# Side-chain substitutions in a nanobody against a DUF4926 domain

The starting design is a 119-residue nanobody modelled against a DUF4926 domain-containing protein from Entotheonella. All structures and binding outcomes here are computed rather than measured.

Target sequence: MMQKKPTCYDVVAVLQDVPDQGVKAGWVGTVVEVLDEDIFLVEFADTQGRTLLLPTLSGKKLLVLDALHAELTPV

Starting nanobody: QVQLVESGGGLVQAGGTLKLSCAASGSTFIAEWMAWYRQAPGKQRELVASINNIGGTTYADSVKGRFTISKDNAENTLYLRMNSLKPEDTAVYYCKAIFDSGGRLSEYWGQGTQVTVSS

Predicted complex (target, then binder):
């Protein structure tokens, strides 16, 4: 079974570097818009909430953390 | 109160070139992300190209290699250079911008500009 498709406000991890969008694997951001079937706008913000980067990423390069949240931490 | 105004549309023969502009007014902030969308009659609006605040671009497969998106941050103006135009590129082209104001993202749309490509 494939992972959950990202939707607005999901927290996602980047699975691989996307140099043309300025992101690296392991970065965590928030989906702010679904642009197309497999294209998402993801916000990476500083600690003050200001947008640092707003890349456009394929869902194939994203892992939805909220879909796994109940099982990602020791519970 | 941000306003986006598109220009540069018109009638062009197949194989021709057009350059669309989208000027953003009413904000002192640079847009975090801007894009061109298009909507042909009877079709859903589709993303054509996007550009973010570090120059990262995306293109729909149908326009890749023919269209070029660019942005002038000093004038807060988005451009779309469309080469090798085809009749299937006929649509209303819309500008979209996302701004960060006080830690909140707000989106704005332009009114659209008609591009008609004759065979």

Numbering is sequential along each chain rather than by an antibody scheme.

The nanobody sits across the target's strands and an adjoining loop. In CDR1, W33 lies against target L35, L41 and L54 and hydrogen-bonds to target T56, while E32 meets target T51 and L54. In CDR2, N52 and the backbone of T57 hydrogen-bond to the target's helical Q21. In CDR3, K96 forms a salt bridge with target E33, and I98 and L105 add nonpolar contacts. Each trial is compared with the parent, the best design up to that point.

## Trial 1: S50T/D100T

With S50T in CDR2 and D100T in CDR3, the nanobody is a better predicted binder. Position 50 only grazes target T56, before and after. D100 rests against target T51 and hydrogen-bonds to its backbone, whereas T100 hardly reaches it, and nanobody E32 also loosens from target T51 and L54. These losses do not explain the gain, and neither substitution can be credited alone. Both are carried forward.

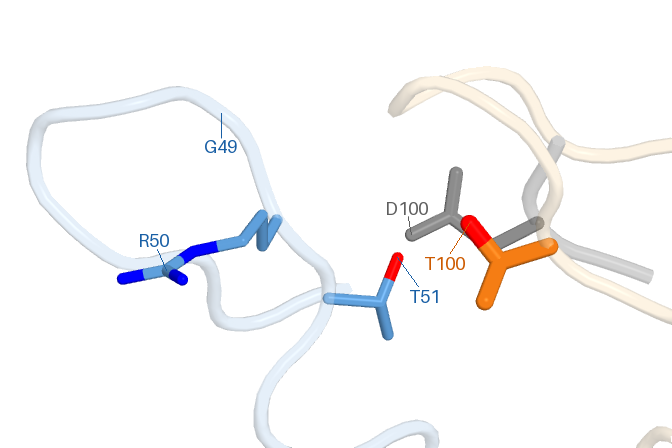
D100T near target G49, R50 and T51, with the old side chain gray, the new one orange and target residues blue. Here and below, any dashes link polar atoms that lie close in one sampled model; the text follows the consensus of the predictions, so the two can differ.

## Trial 2: E32Y/T58Y/E107S

Substituting E32Y, T58Y and E107S, one in each CDR, makes predicted binding stronger. Y32 replaces a marginal contact with packing against target T51 and L54 and a hydrogen bond to the T51 backbone. Y58 keeps threonine's contact with target T56 and extends to I39. E107S removes a negative charge beside target E33, plausibly relieving repulsion. Nanobody T50 also gains a hydrogen bond to target T56, and L105 gains contacts with target E43 and T51. The individual contributions are unresolved, and all three substitutions enter the parent.

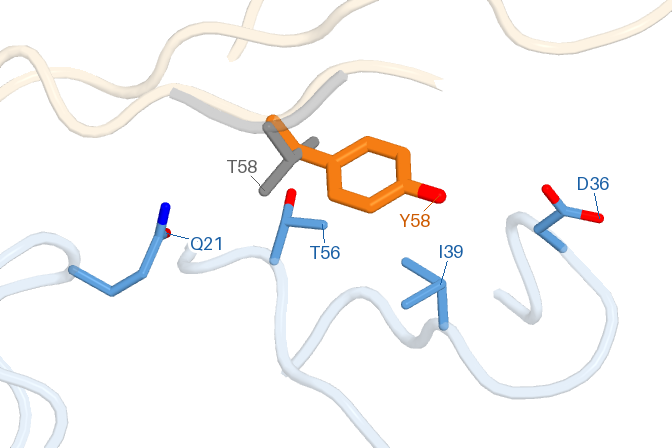
T58Y with target Q21, D36, I39 and T56.

## Trial 3: I54L

I54L, in CDR2, is predicted to be neutral. Both isomers lie against L53 in the target's loop, so this contact appears indifferent to where the side chain branches. An added hydrogen bond from nanobody N52 to the backbone of target Q21 brings no evident advantage. The parent keeps I54.

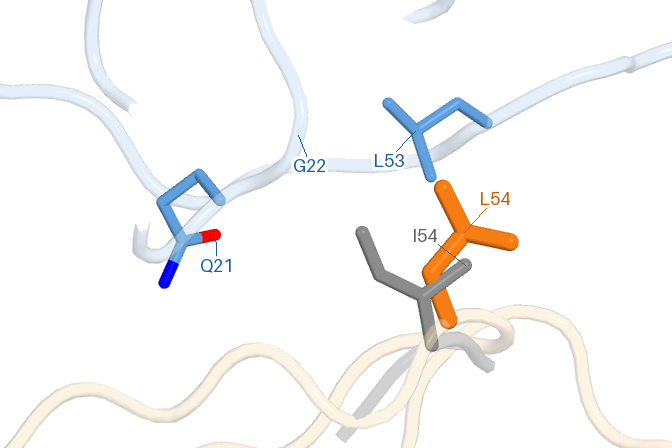
I54L with target Q21, G22 and L53.

## Trial 4: L105K

Predicted binding is essentially unchanged by L105K in CDR3. Leucine touches target V32, E43, T51 and L54. Lysine keeps the V32 and E43 contacts and forms a salt bridge with E43, but gives up T51 and L54. The charge pair may simply offset the lost packing. L105 stays.

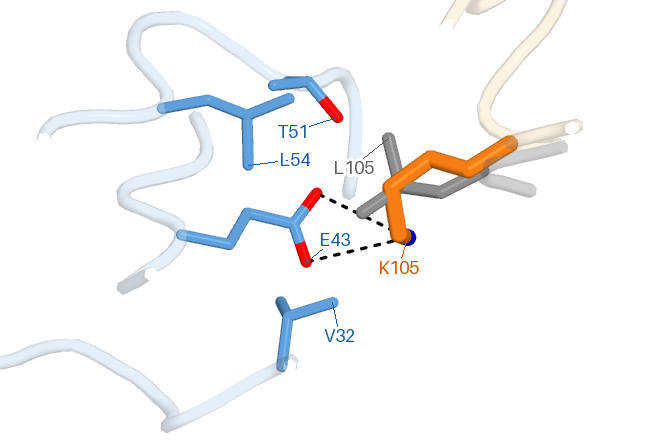
L105K with target V32, E43, T51 and L54.

## Trial 5: Y58T

Restoring threonine in CDR2 with Y58T gives a design that performs like the parent in silico. The smaller side chain still meets target T56 but no longer reaches I39. That contact therefore seems dispensable, suggesting that trial 2 owes its gain mainly to its other substitutions. Y58 is retained.

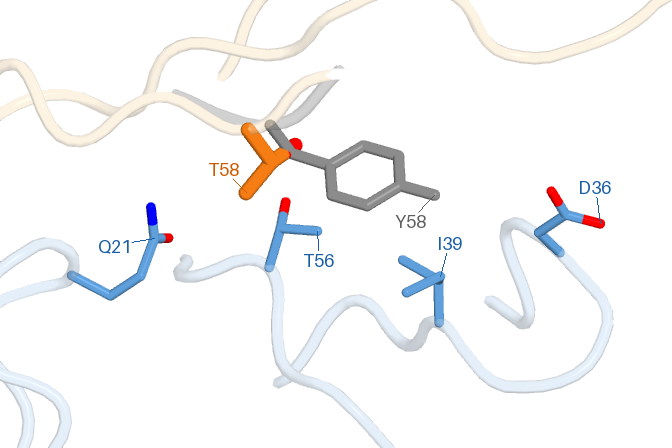
Y58T with target Q21, D36, I39 and T56.

## Trial 6: Y58N

Y58N yields a poorer predicted binder. Asparagine keeps target T56 and loses I39, just as threonine does, so contacts alone cannot explain the difference. Its polar amide may suit this spot less well than a ring or methyl group, both of which offer nonpolar surface. The parent is unchanged.

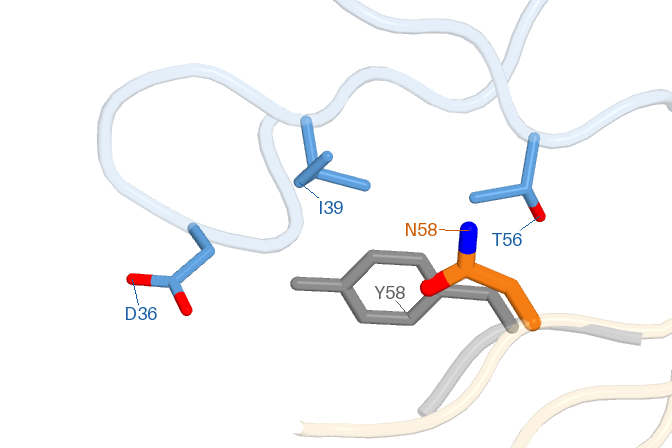
Y58N with target D36, I39 and T56.

## Trial 7: L105E

The CDR3 variant L105E underperforms in silico. Of leucine's packing, glutamate preserves only that with target V32, and it brings a negative charge close to target E43. Lysine also sheds packing here without a penalty, so the sign of the charge probably matters. L105 remains.

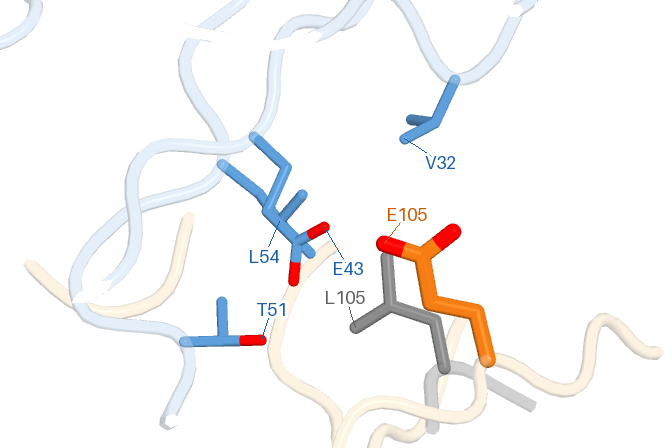
L105E with target V32, E43, T51 and L54.

## Trial 8: Y32L/T57V

Together, Y32L in CDR1 and T57V in CDR2 are predicted to be neutral. L32 still covers target T51 and L54 but lacks tyrosine's hydrogen bond. Valine, shaped much like threonine, preserves the backbone hydrogen bond to target Q21, while nanobody L105 slips from target E43. Unless the effects cancel, neither hydroxyl is essential. Neither substitution is kept.

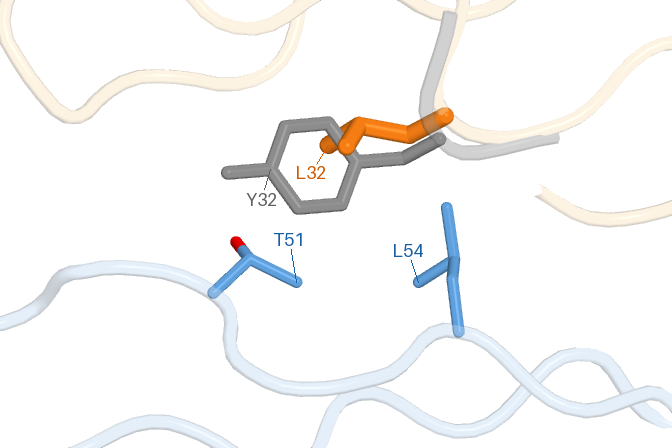
Y32L with target T51 and L54.

## Trial 9: N53L

N53L, in CDR2, outperforms the parent in silico. The asparagine skims target L52, L53 and L54; the leucine skims only L52, and nanobody L105 loses its contact with target E43. No new interaction accounts for the gain, although a nonpolar side chain may be more comfortable beside this leucine-rich loop. N53L is carried forward.

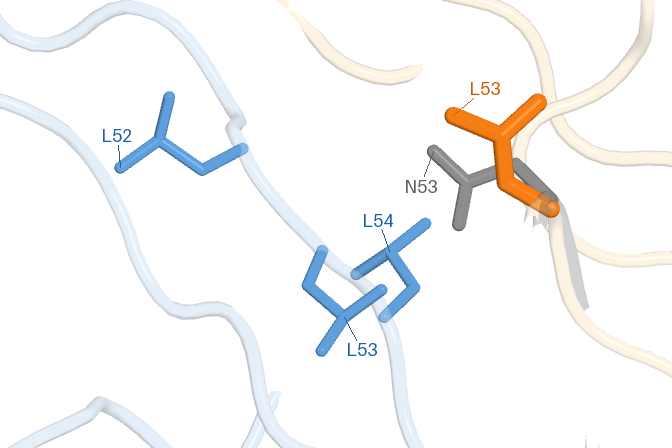
Nanobody N53L with target L52, L53 and L54.

## Trial 10: Y58S/K96Y

Combining Y58S in CDR2 with K96Y in CDR3 is predicted to be strongly deleterious. In the parent, Y58 lies against target I39 and T56, and K96 pairs with target E33. The variant cannot be placed reliably on the target, so its contacts are unknown. Tyrosine cannot form the salt bridge and serine offers little packing surface, but either or both could be responsible. The pair is discarded.

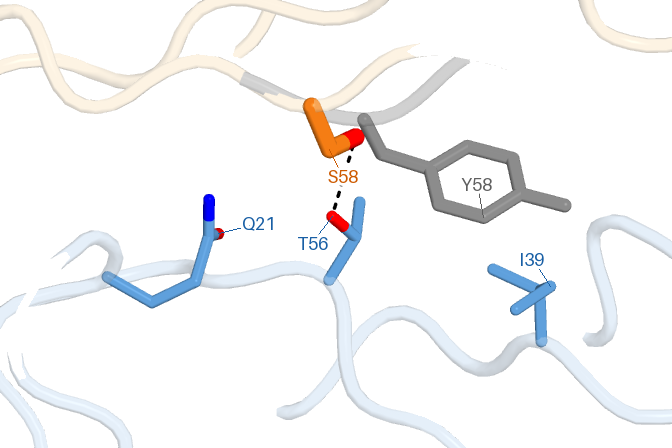
Y58S with target Q21, I39 and T56.

## Trial 11: Y58N

In the parent that now carries N53L, Y58N makes predicted binding much weaker. Again asparagine holds on to target T56 and loses I39. The direction matches trial 6, while the larger penalty shows that a substitution's computed cost can depend on its background. Y58 stays.

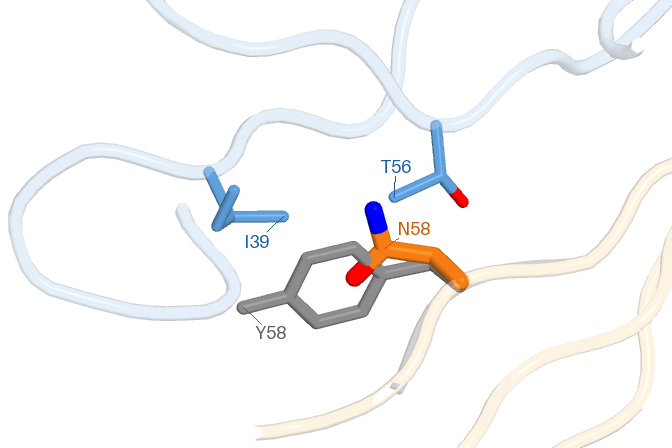
Y58N with target I39 and T56.

## Trial 12: N52G

The CDR2 variant N52G is expected to be a stronger binder. Removing the side chain eliminates its hydrogen bond to target Q21, and glycine makes no persistent contact. Nanobody I54 leaves target L53 and, in this design, rests against Q21. The contacts offer no clear explanation, but glycine's small size and backbone freedom may let CDR2 settle more favorably. N52G joins the parent.

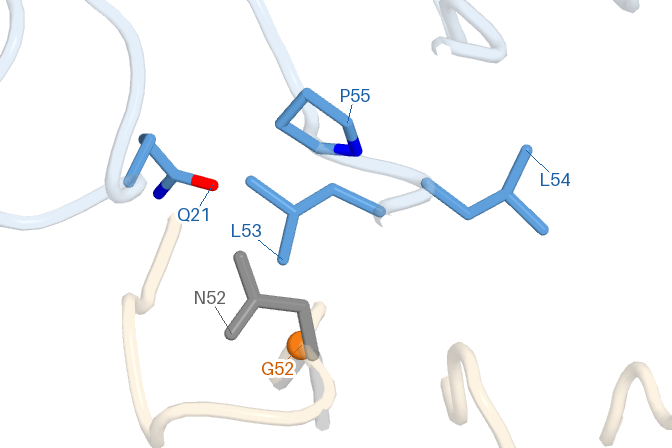
N52G with target Q21, L53, L54 and P55.

## Trial 13: Y58R

Y58R produces a far poorer predicted binder. Arginine reaches target I39 and T56 as tyrosine does, but the surrounding interface suffers. Nanobody T50 loses its hydrogen bond to target T56, T57 loses its backbone bond to Q21, and L105 trades target V32 for E43. A long, charged side chain apparently disturbs the fit even while touching the same residues. It is not adopted.

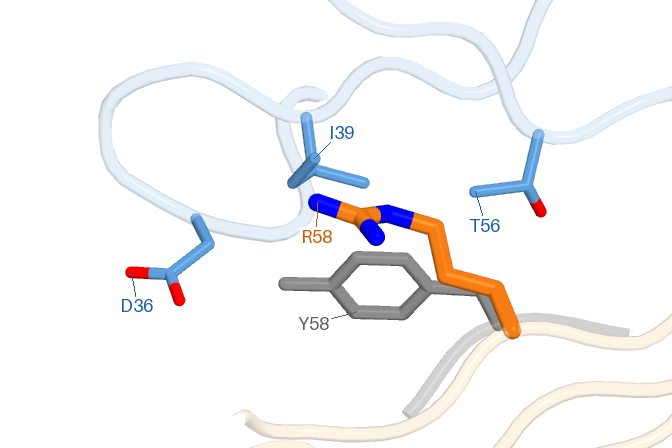
Y58R with target D36, I39 and T56.

## Trial 14: Y32H

Y32H, in CDR1, leaves predicted binding about the same. Histidine reproduces both the packing against target T51 and L54 and the hydrogen bond to the T51 backbone, and nanobody T100 gains contact with T51. A smaller polar ring thus seems able to do tyrosine's job. The parent keeps Y32.

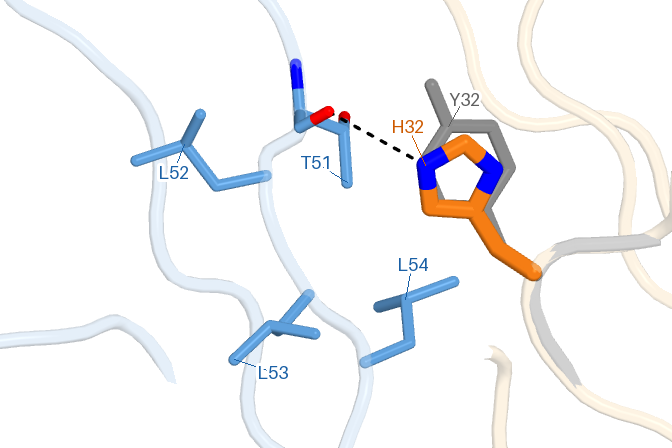
Y32H with target T51, L52, L53 and L54.

## Trial 15: T57L/Y58N

With the adjacent CDR2 substitutions T57L/Y58N, the nanobody is expected to be a much weaker binder. L57 maintains the backbone hydrogen bond to target Q21, while N58 keeps target T56 and loses I39. Because Y58N alone is predicted to be deleterious in two earlier parents, this result says little about leucine at 57. Both are dropped.

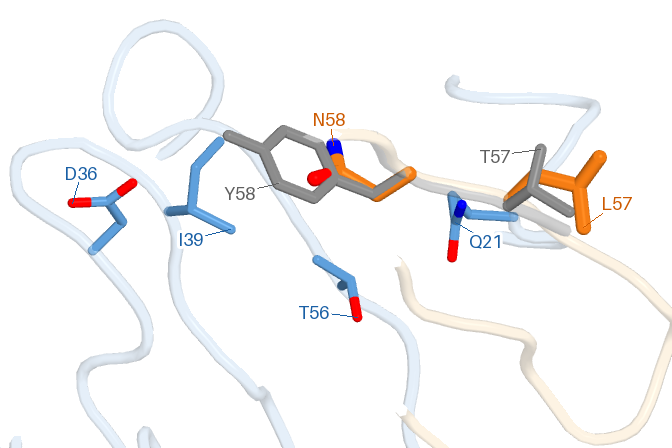
T57L/Y58N with target Q21, D36, I39 and T56.

## Trial 16: T57N

T57N, in CDR2, underperforms by a wide margin in silico. Position 57 loses its backbone hydrogen bond and only brushes target Q21. That residue bonds instead to the backbone of nanobody G56, and I54 returns to target L53. The pattern suggests a shifted loop: a side chain can influence a backbone interaction by altering local conformation. T57 is retained.

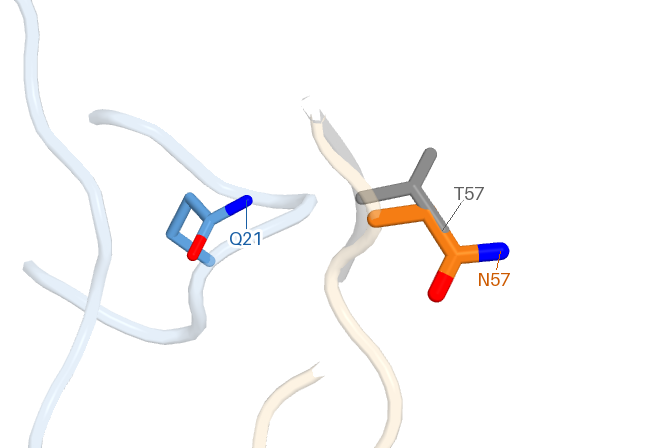
T57N with target Q21.

## Trial 17: Y32R/W33Q/I54A

Predicted binding is much weaker with Y32R/W33Q in CDR1 and I54A in CDR2. R32 and Q33 preserve the hydrogen bonds to target T51 and T56, but R32 loses its packing and Q33 keeps only target L41, surrendering L35 and L54. A54 no longer holds target Q21, and nanobody L105 leaves target T51. New contacts between framework L47 and target D36 do not compensate. Lost nonpolar packing is the likely cause, though no single substitution can be blamed. None is kept.

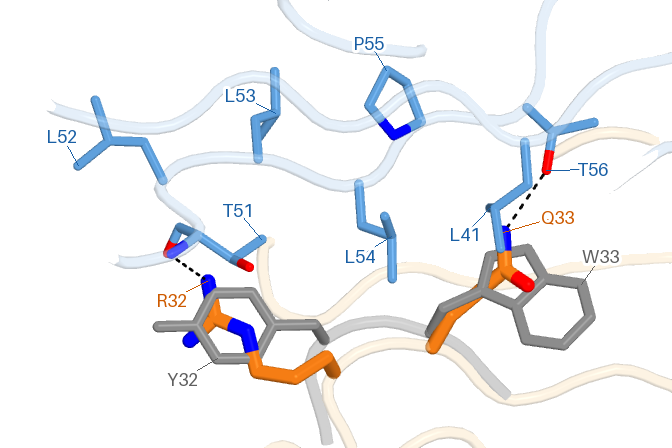
Y32R/W33Q with target L41, T51, L52, L53, L54, P55 and T56.

## The resulting design

The best design comes from trial 12 and carries E32Y/S50T/N52G/N53L/T58Y/D100T/E107S. It is a far better predicted binder than the starting nanobody, and its interface is modelled with confidence.

Final nanobody: QVQLVESGGGLVQAGGTLKLSCAASGSTFIAYWMAWYRQAPGKQRELVATIGLIGGTYYADSVKGRFTISKDNAENTLYLRMNSLKPEDTAVYYCKAIFTSGGRLSSYWGQGTQVTVSS

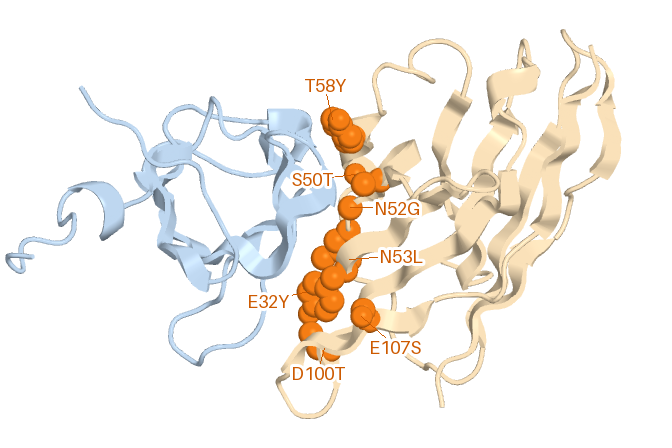
The final complex, with the target pale blue, the nanobody pale orange and side chains that differ from the start as orange spheres.

## What this target wants from a binder

The predictions favor nonpolar cover over the target's L35, L41 and L54. Nanobody W33 spans all three and hydrogen-bonds to target T56, supported by L47, I98 and L105, although W33 is never varied alone. Position 32 appears to need a side chain that lies against target T51 and L54: tyrosine, histidine or probably leucine.

Near the target's acidic residues, the predictions favor avoiding negative charge. K96 pairs with target E33, with uncharged S107 replacing a nearby glutamate, and position 105 accepts leucine or lysine beside target E43.

In CDR2, the favored residues are glycine at 52, leucine at 53, and tyrosine or threonine at 58. T50 hydrogen-bonds to target T56, and threonine, or probably valine, at 57 maintains the backbone bond to target Q21.

The predictions disfavor asparagine at 57, asparagine or arginine at 58, glutamate at 105, and combinations that strip packing from CDR1 or remove K96 along with Y58.